# Changing a nanobody against an ECF sigma factor

The target was an RNA polymerase sigma-70 factor (ECF subfamily) from Chitinophagaceae.

Target sequence: MSLPTSYHEKELLLLISQGDEQAFEQLFNQYVPLLQPYLLNMLKSEQAVEDAIQNTFIRIWLQRDKLTDVEFPRTWITRIAVNECLNMLRRKQTEKKALDKWQEIAPSQSGIETDTQFHQTRELVQQAIDKLSPQRRKIYEMSRLQGRPVSEIAEELGLSVQTVKNTLGISLELIREHLKNNGILIPAVVFWTFLGIF

Starting nanobody, numbered sequentially: QVQLQESGGGSVQAGGSLRLSCVASGSISSFLFVDWYRQAPGKQRELVAGIALFGLPEYGDFVKGRFTISRDNAKNTVYLQMDSLKPEDTAVYYCAAARNSGPSSGFNYWGHGTQVTVSS

The two are predicted to dock like this:
Amino acid sequence: MSLPTSYHEKELLLLISQGDEQAFEQLFNQYVPLLQPYLLNMLKSEQAVEDAIQNTFIRIWLQRDKLTDVEFPRTWITRIAVNECLNMLRRKQTEKKALDKWQEIAPSQSGIETDTQFHQTRELVQQAIDKLSPQRRKIYEMSRLQGRPVSEIAEELGLSVQTVKNTLGISLELIREHLKNNGILIPAVVFWTFLGIF
Amino acid sequence: QVQLQESGGGSVQAGGSLRLSCVASGSISSFLFVDWYRQAPGKQRELVAGIALFGLPEYGDFVKGRFTISRDNAKNTVYLQMDSLKPEDTAVYYCAAARNSGPSSGFNYWGHGTQVTVSS
Repeated sequence: MSLPTSYHEKELLLLISQGDEQAFEQLFNQYVPLLQPYLLNMLKSEQAVEDAIQNTFIRIWLQRDKLTDVEFPRTWITRIAVNECLNMLRRKQTEKKALDKWQEIAPSQSGIETDTQFHQTRELVQQAIDKLSPQRRKIYEMSRLQGRPVSEIAEELGLSVQTVKNTLGISLELIREHLKNNGILIPAVVFWTFLGIF
Repeated sequence: QVQLQESGGGSVQAGGSLRLSCVASGSISSFLFVDWYRQAPGKQRELVAGIALFGLPEYGDFVKGRFTISRDNAKNTVYLQMDSLKPEDTAVYYCAAARNSGPSSGFNYWGHGTQVTVSS
């Protein structure tokens, strides 16, 4: 039984399947506020939620050629996000009781056909982070790994807020460039939204 | 095996109100979504409202603030309060539920539908 989606959302999915980054950005911005409270309840960490959303939309982008076959985008996107949360909980070897609770609510395995490309993408991101200059890497890690606001980073390092923002922007472009040089193009919105640059 | 039972449909004059109920035979806290869809004769089925396990409610564009979806986990029930009804709201209303596992883009369970008729 097939149910219609809104005309606007169907149009976005078609454009995304053709590689339209602006349509992807619209979808991203639509879903982030819908997913955040759900994922926060699972992960209990704002930074972990941001990482889960990034990974979710990387996975969606890598599968974009299948989007025209998606009848119920909200359920599809939410399933990917929940499965990413479960993957994150397993990777951290979180308490078995917590993992068992969430597996009962959302038992699933992610689509196997995208796992290899997703893991390659994550490895390339880590390689790019490792190639950043020491100051760029430090600022990136303070922002992403420690979750520190740009103003706090600037104060601690004796830099202006604008310098910290510019450094994060350069780091993100270097990461995207590394991915592109290895055949993987990921829209910028996935990386920029949570760094406080905008 | 989960069953969804809709109730609360019926006939009402324009401007009136109805409250639909969707009762699940299992815990609704195990579903990612419980949605209401509607289908009028000769038209495609369309989303009316949806409620996620811990997320905010969502509504179809045509709702324009007239309907409210809510849930009562203790009663395993999702409600659709429909106010300011118009003749164009006449349709069969279906409850649907999705788990994390199941059809990659679909719902695992559907109710049989309840008729809503709004006369001018």

Every structure and outcome here was a computed prediction, not a laboratory measurement.

1. The first variant put tryptophan in place of the binder's Phe107, a CDR3 residue resting against target Phe72 and Thr75. The short version: binding was likely worse, so the starting design remained the running best. No reliable pose emerged, and the larger ring may not have fitted.

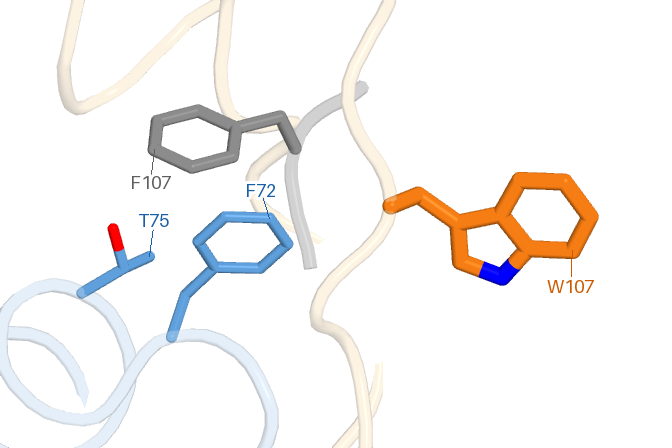
Tryptophan in place of Phe107 near target Phe72 and Thr75, with the old side chain gray, the new one orange and the target blue. Throughout, dashed lines are the polar contacts of just the one model drawn; the text follows the consensus of the predictions, so the two can differ.

2. Leucine went in place of CDR3's Asn100, which touched target Val82 and hydrogen-bonded to Asn83 and, through backbone, Arg79. Following this change, the target was predicted to be bound better, and the variant became the running best. Leucine kept the backbone bond and packed against target Arg79, Val82, Asn83 and Ala106. Nonpolar packing apparently outweighed the lost bond to Asn83.

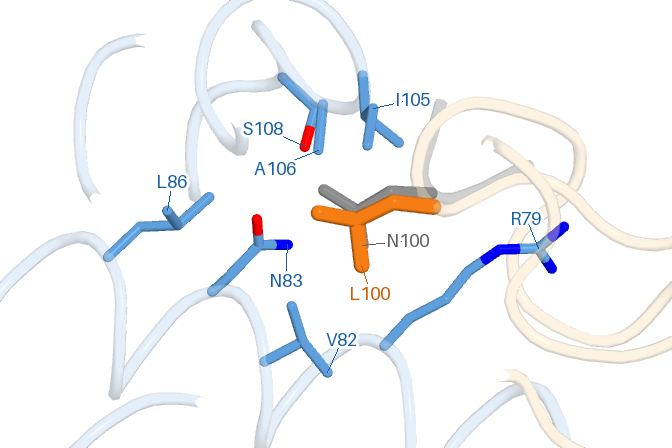
Leucine in place of Asn100, near target Arg79, Val82, Asn83 and Ala106.

3. Glycine went in place of CDR3's Ser105, which touched target Val70 and Trp76 and hydrogen-bonded to Glu71, Phe72 and Thr75. The computed verdict was roughly neutral, and the running best stood. Glycine kept only the backbone pairing with target Phe72, suggesting that the serine side chain contributed little.

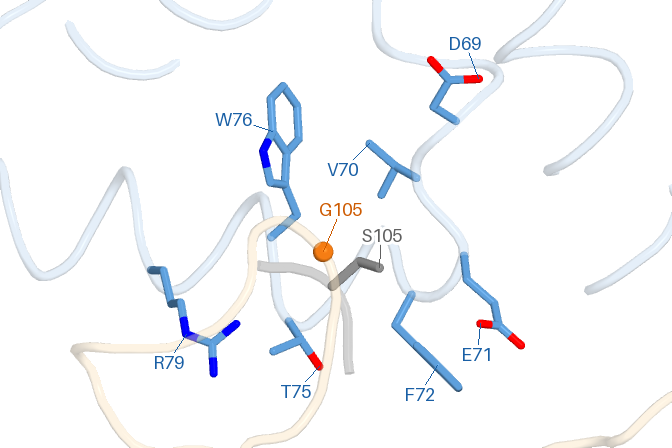
Glycine in place of Ser105, near target Val70, Glu71 and Phe72.

4. Tyrosine went in place of CDR1's Phe33, which packed against target Arg74, Thr75 and Thr78. Adding it was expected to weaken binding, and it was dropped. Tyrosine kept those contacts and gained a hydrogen bond to Thr78, so the contacts did not explain the loss. Burying a hydroxyl can cost more than its bond repays.

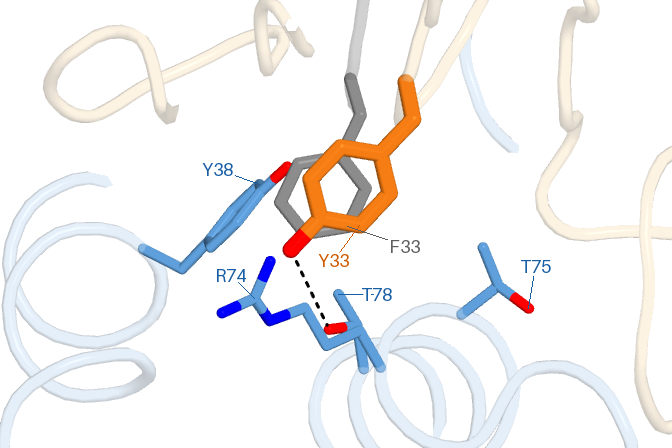
Tyrosine in place of Phe33, near target Arg74, Thr75 and Thr78.

5. This variant put threonine in place of Phe33 and, in CDR2, arginine in place of both Gly50 and Ala52 and glutamate in place of Leu53. Phe33 lay against target Arg74, Thr75 and Thr78, Gly50 grazed Arg74, and the other two touched Tyr38. It was predicted to bind far more weakly than the running best and was discarded. No credible pose formed. Charges beside target Tyr38 and Arg74 may have been unwelcome, but no change was isolated.

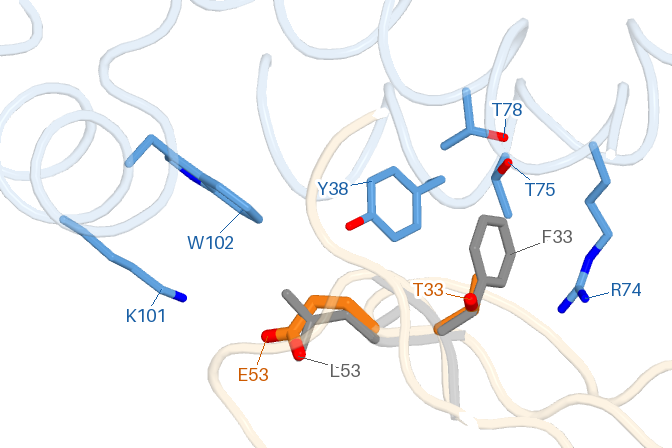
Threonine at 33 and glutamate at 53, laid onto the earlier pose near target Tyr38, Arg74 and Thr78.

6. Glutamate went in place of CDR1's Asp35, the salt-bridge partner of target Arg74. This probably impaired binding severely and was not kept. The complex could not be placed reliably. Since the charge was unchanged, the site seemed to need aspartate's shorter reach.

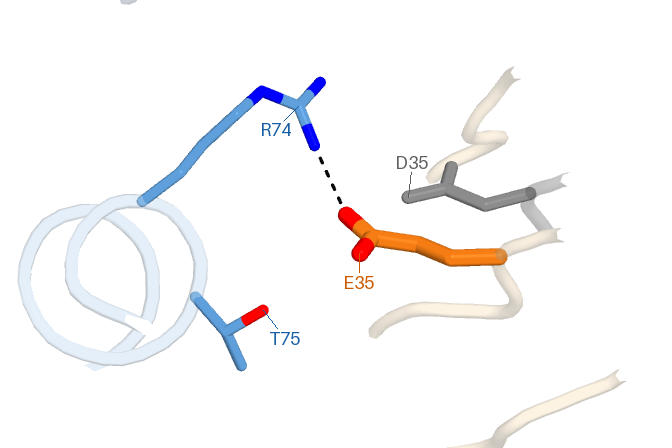
Glutamate in place of Asp35, near target Arg74 and Thr75.

7. Glutamate went in place of Ser30, leucine in place of Asp35, isoleucine in place of Ser101 and glycine in place of Ser105. Ser30 and Ser101 only brushed the target around Ile105, Asp35 paired with Arg74, and the binder's Ser105 held the stretch from Val70 to Trp76. In short, binding was likely far worse, and the set was dropped. There was no dependable pose. Losing the salt bridge was a plausible but unproven cause.

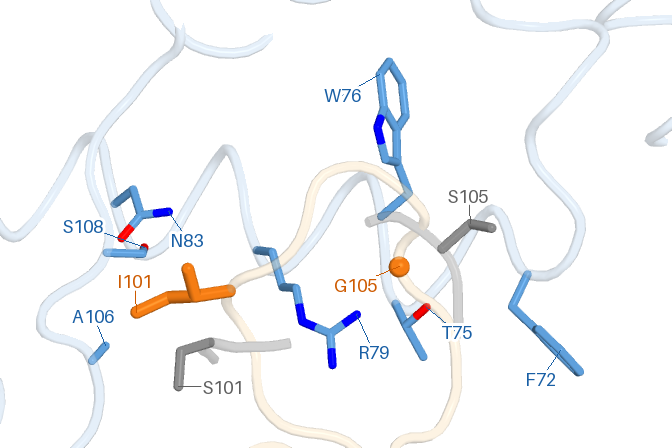
Glycine at 105 and isoleucine at 101, laid onto the earlier pose near target Phe72, Arg79 and Asn83.

8. Phenylalanine went in place of CDR3's Ser104, which lightly touched target Thr75, Trp76 and Arg79. Afterwards the target was predicted to be bound worse than by the running best, which stayed. The ring reached target Asp69, Val70 and Trp76, so the loss was not evident from its contacts. Its bulk may have strained the loop.

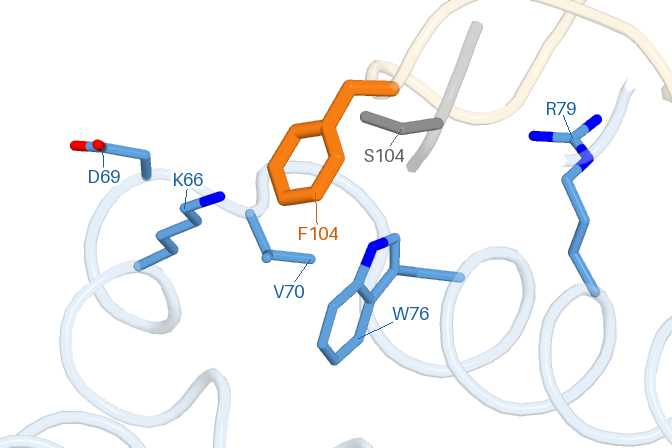
Phenylalanine in place of Ser104, near target Asp69, Val70 and Trp76.

9. Glutamine went in place of Phe33, lysine in place of Asp35, glutamate in place of Ile51 and tryptophan in place of Asn108. The first three had packed on, paired with and grazed target Arg74, respectively, while Asn108 hydrogen-bonded to Arg79. The computed verdict was strongly destabilizing, and none was kept. No convincing pose appeared. Lysine could have repelled Arg74, though the other changes may have shared the blame.

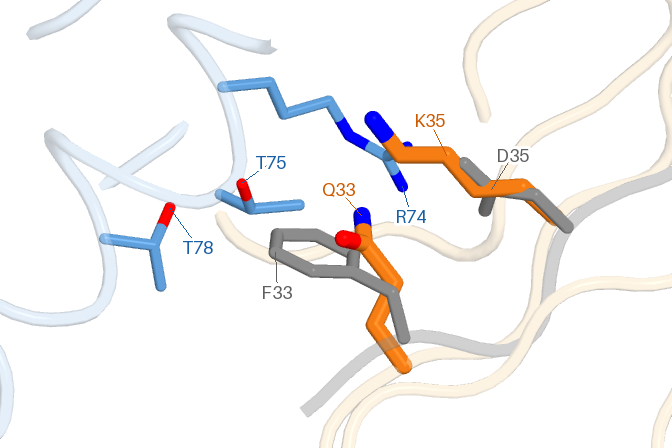
Glutamine at 33 and lysine at 35, laid onto the earlier pose near target Arg74, Thr75 and Thr78.

10. Phenylalanine went in place of CDR2's Ala52, which touched target Tyr38. Adding it was expected to tighten binding, and this became the running best. The ring spanned target Tyr38, Thr78 and Val82, probably covering a largely nonpolar patch that alanine could not fill. CDR1 also gained contacts with target Thr78 and Glu104, while CDR3 loosened at Thr75.

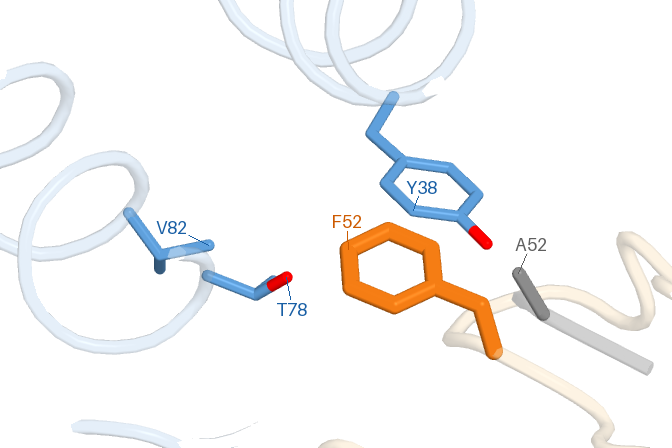
Phenylalanine in place of Ala52, near target Tyr38, Thr78 and Val82.

11. Leucine went in place of Phe33, glycine in place of Ser105, glutamine in place of Gly106 and tyrosine in place of Phe107. Phe33 lay against target Arg74, Thr75 and Thr78, Ser105 paired with the Glu71 and Phe72 backbone, Gly106 made a backbone bond to Arg79, and Phe107 touched Phe72. This binder was predicted to bind more strongly and became the running best, carrying all four changes. Leu33 touched only Arg74, and Gly105 kept its pairing. Gln106 added hydrogen bonds to target Glu71 and Thr75, and Tyr107 reached Thr75 as well. A better-anchored CDR3 might explain the gain, but no single change could be credited.

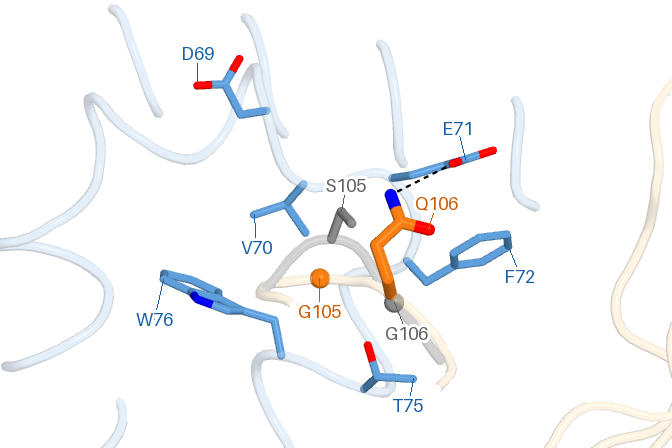
Glycine at 105 and glutamine at 106, near target Glu71, Phe72 and Thr75.

12. Methionine went in place of Leu33, glutamine in place of Leu53, lysine in place of Ala98 and phenylalanine in place of Asn108. Leu33 touched target Arg74, Leu53 touched Trp102 and Ile105, Ala98 skimmed Thr75 and Arg79, and Asn108 bonded to Arg79. Together they probably impaired binding greatly and were discarded. No trustworthy pose resulted. Placing a positive charge near Arg79 while removing its bonding partner was one possible cause.

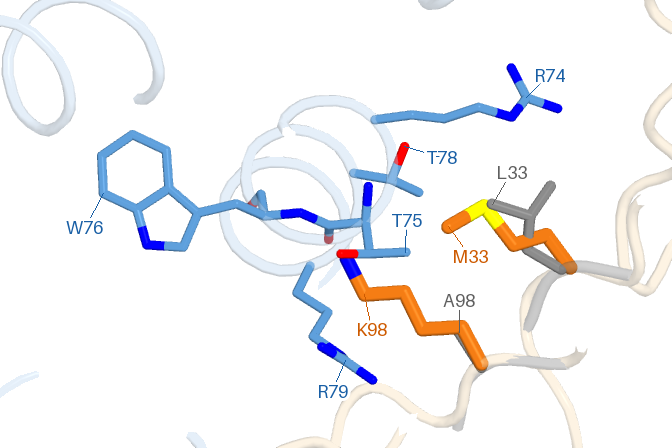
Methionine at 33 and lysine at 98, laid onto the earlier pose near target Arg74, Thr75 and Arg79.

13. Isoleucine went in place of CDR2's Leu56, which rested on target Tyr38. The short version: likely no real change in binding, so leucine stayed. Isoleucine touched both Tyr38 and Pro37 of the target, and the two similarly sized nonpolar residues seemed interchangeable.

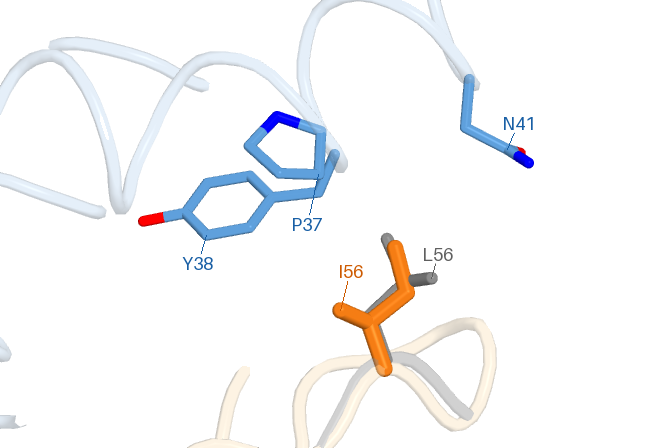
Isoleucine in place of Leu56, near target Pro37 and Tyr38.

14. Leucine went in place of Ser29, threonine in place of Pro103, arginine in place of Gly105 and tryptophan in place of Tyr107. Ser29 grazed target Glu104 and Ile105, Pro103 made a backbone bond to Arg79, Gly105 paired with Glu71 and Phe72, and Tyr107 touched Phe72 and Thr75. Following these changes, the target was predicted to be bound far worse, and the running best stood. The pose was uncertain. CDR3 may have been overcrowded, consistent with the earlier result for tryptophan alone at 107.

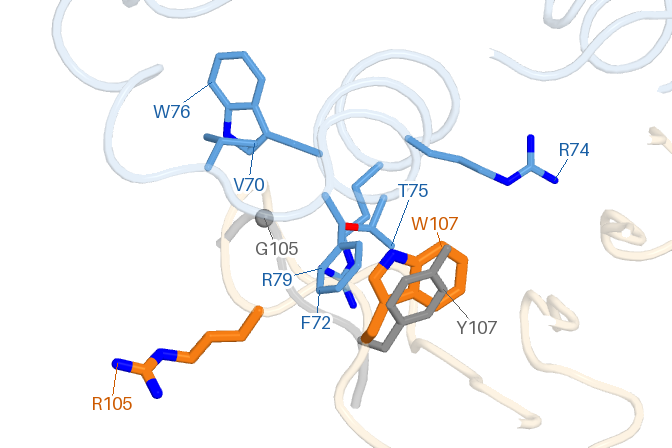
Arginine at 105 and tryptophan at 107, laid onto the earlier pose near target Phe72, Thr75 and Trp76.

15. Asparagine went in place of CDR3's Gly102, which made only glancing contact with target Arg79. The computed verdict was about neutral, and glycine stayed. Asparagine was equally peripheral. Backbone bonds to Arg79 shifted from the binder's Leu100 and Pro103 to Ser104, suggesting some tolerance in this part of the loop.

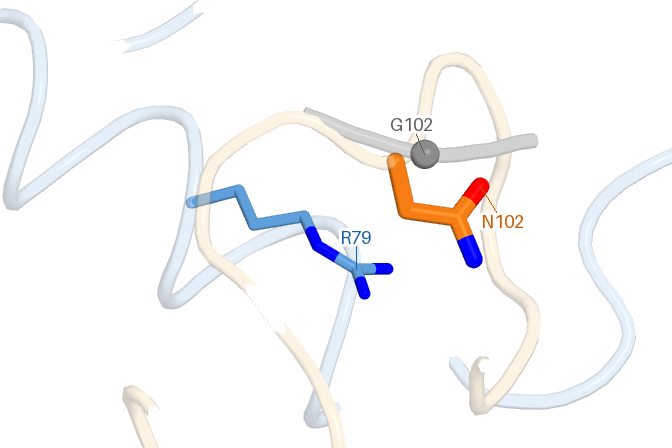
Asparagine in place of Gly102, near target Arg79.

16. Proline went in place of CDR3's Gln106, which hydrogen-bonded to target Glu71 and, through backbone, Thr75 and Arg79. Adding it was expected to make binding much weaker, and it was dropped. No reliable pose remained. Proline lacks a backbone NH and restricts the chain, so it probably disrupted those bonds.

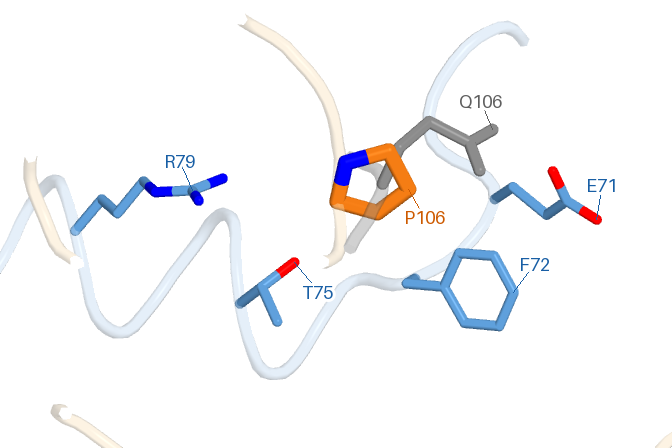
Proline in place of Gln106, near target Glu71, Thr75 and Arg79.

Variant 11 was the best overall, carrying Leu33, Phe52, Leu100, Gly105, Gln106 and Tyr107. Its predicted binding was far better than the starting design's, with moderate confidence in the interface.

Final sequence: QVQLQESGGGSVQAGGSLRLSCVASGSISSFLLVDWYRQAPGKQRELVAGIFLFGLPEYGDFVKGRFTISRDNAKNTVYLQMDSLKPEDTAVYYCAAARLSGPSGQYNYWGHGTQVTVSS

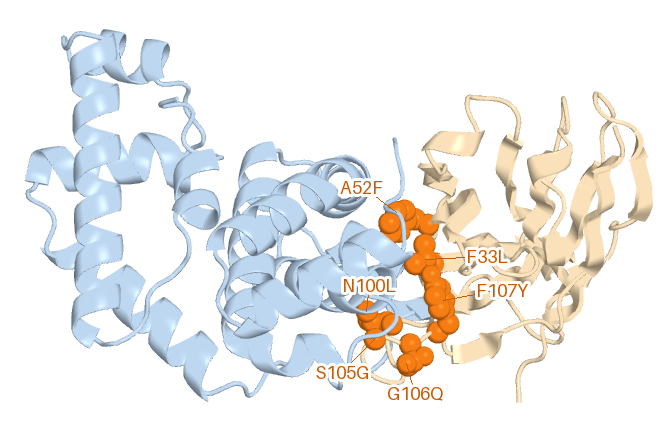
The final complex, target pale blue and binder pale orange, with side chains that differ from the start as orange spheres.

The predictions favored a short acidic side chain at binder position 35, facing target Arg74. They favored nonpolar packing from Phe52 against target Tyr38 and Thr78, and from Leu100 against target Val82 and its neighbors. The modelled CDR3 bonded to target Glu71, Phe72, Thr75 and Arg79 largely through backbone. There, glycine at 105, glutamine at 106 and tyrosine at 107 were favored as a set with leucine at 33, while Asn108 supplied another bond to Arg79. The predictions argued against lengthening Asp35, and against tyrosine at 33, phenylalanine at 104, proline at 106 and tryptophan at 107. Less certainly, they also discouraged new positive charges near the target's Arg74 and Arg79.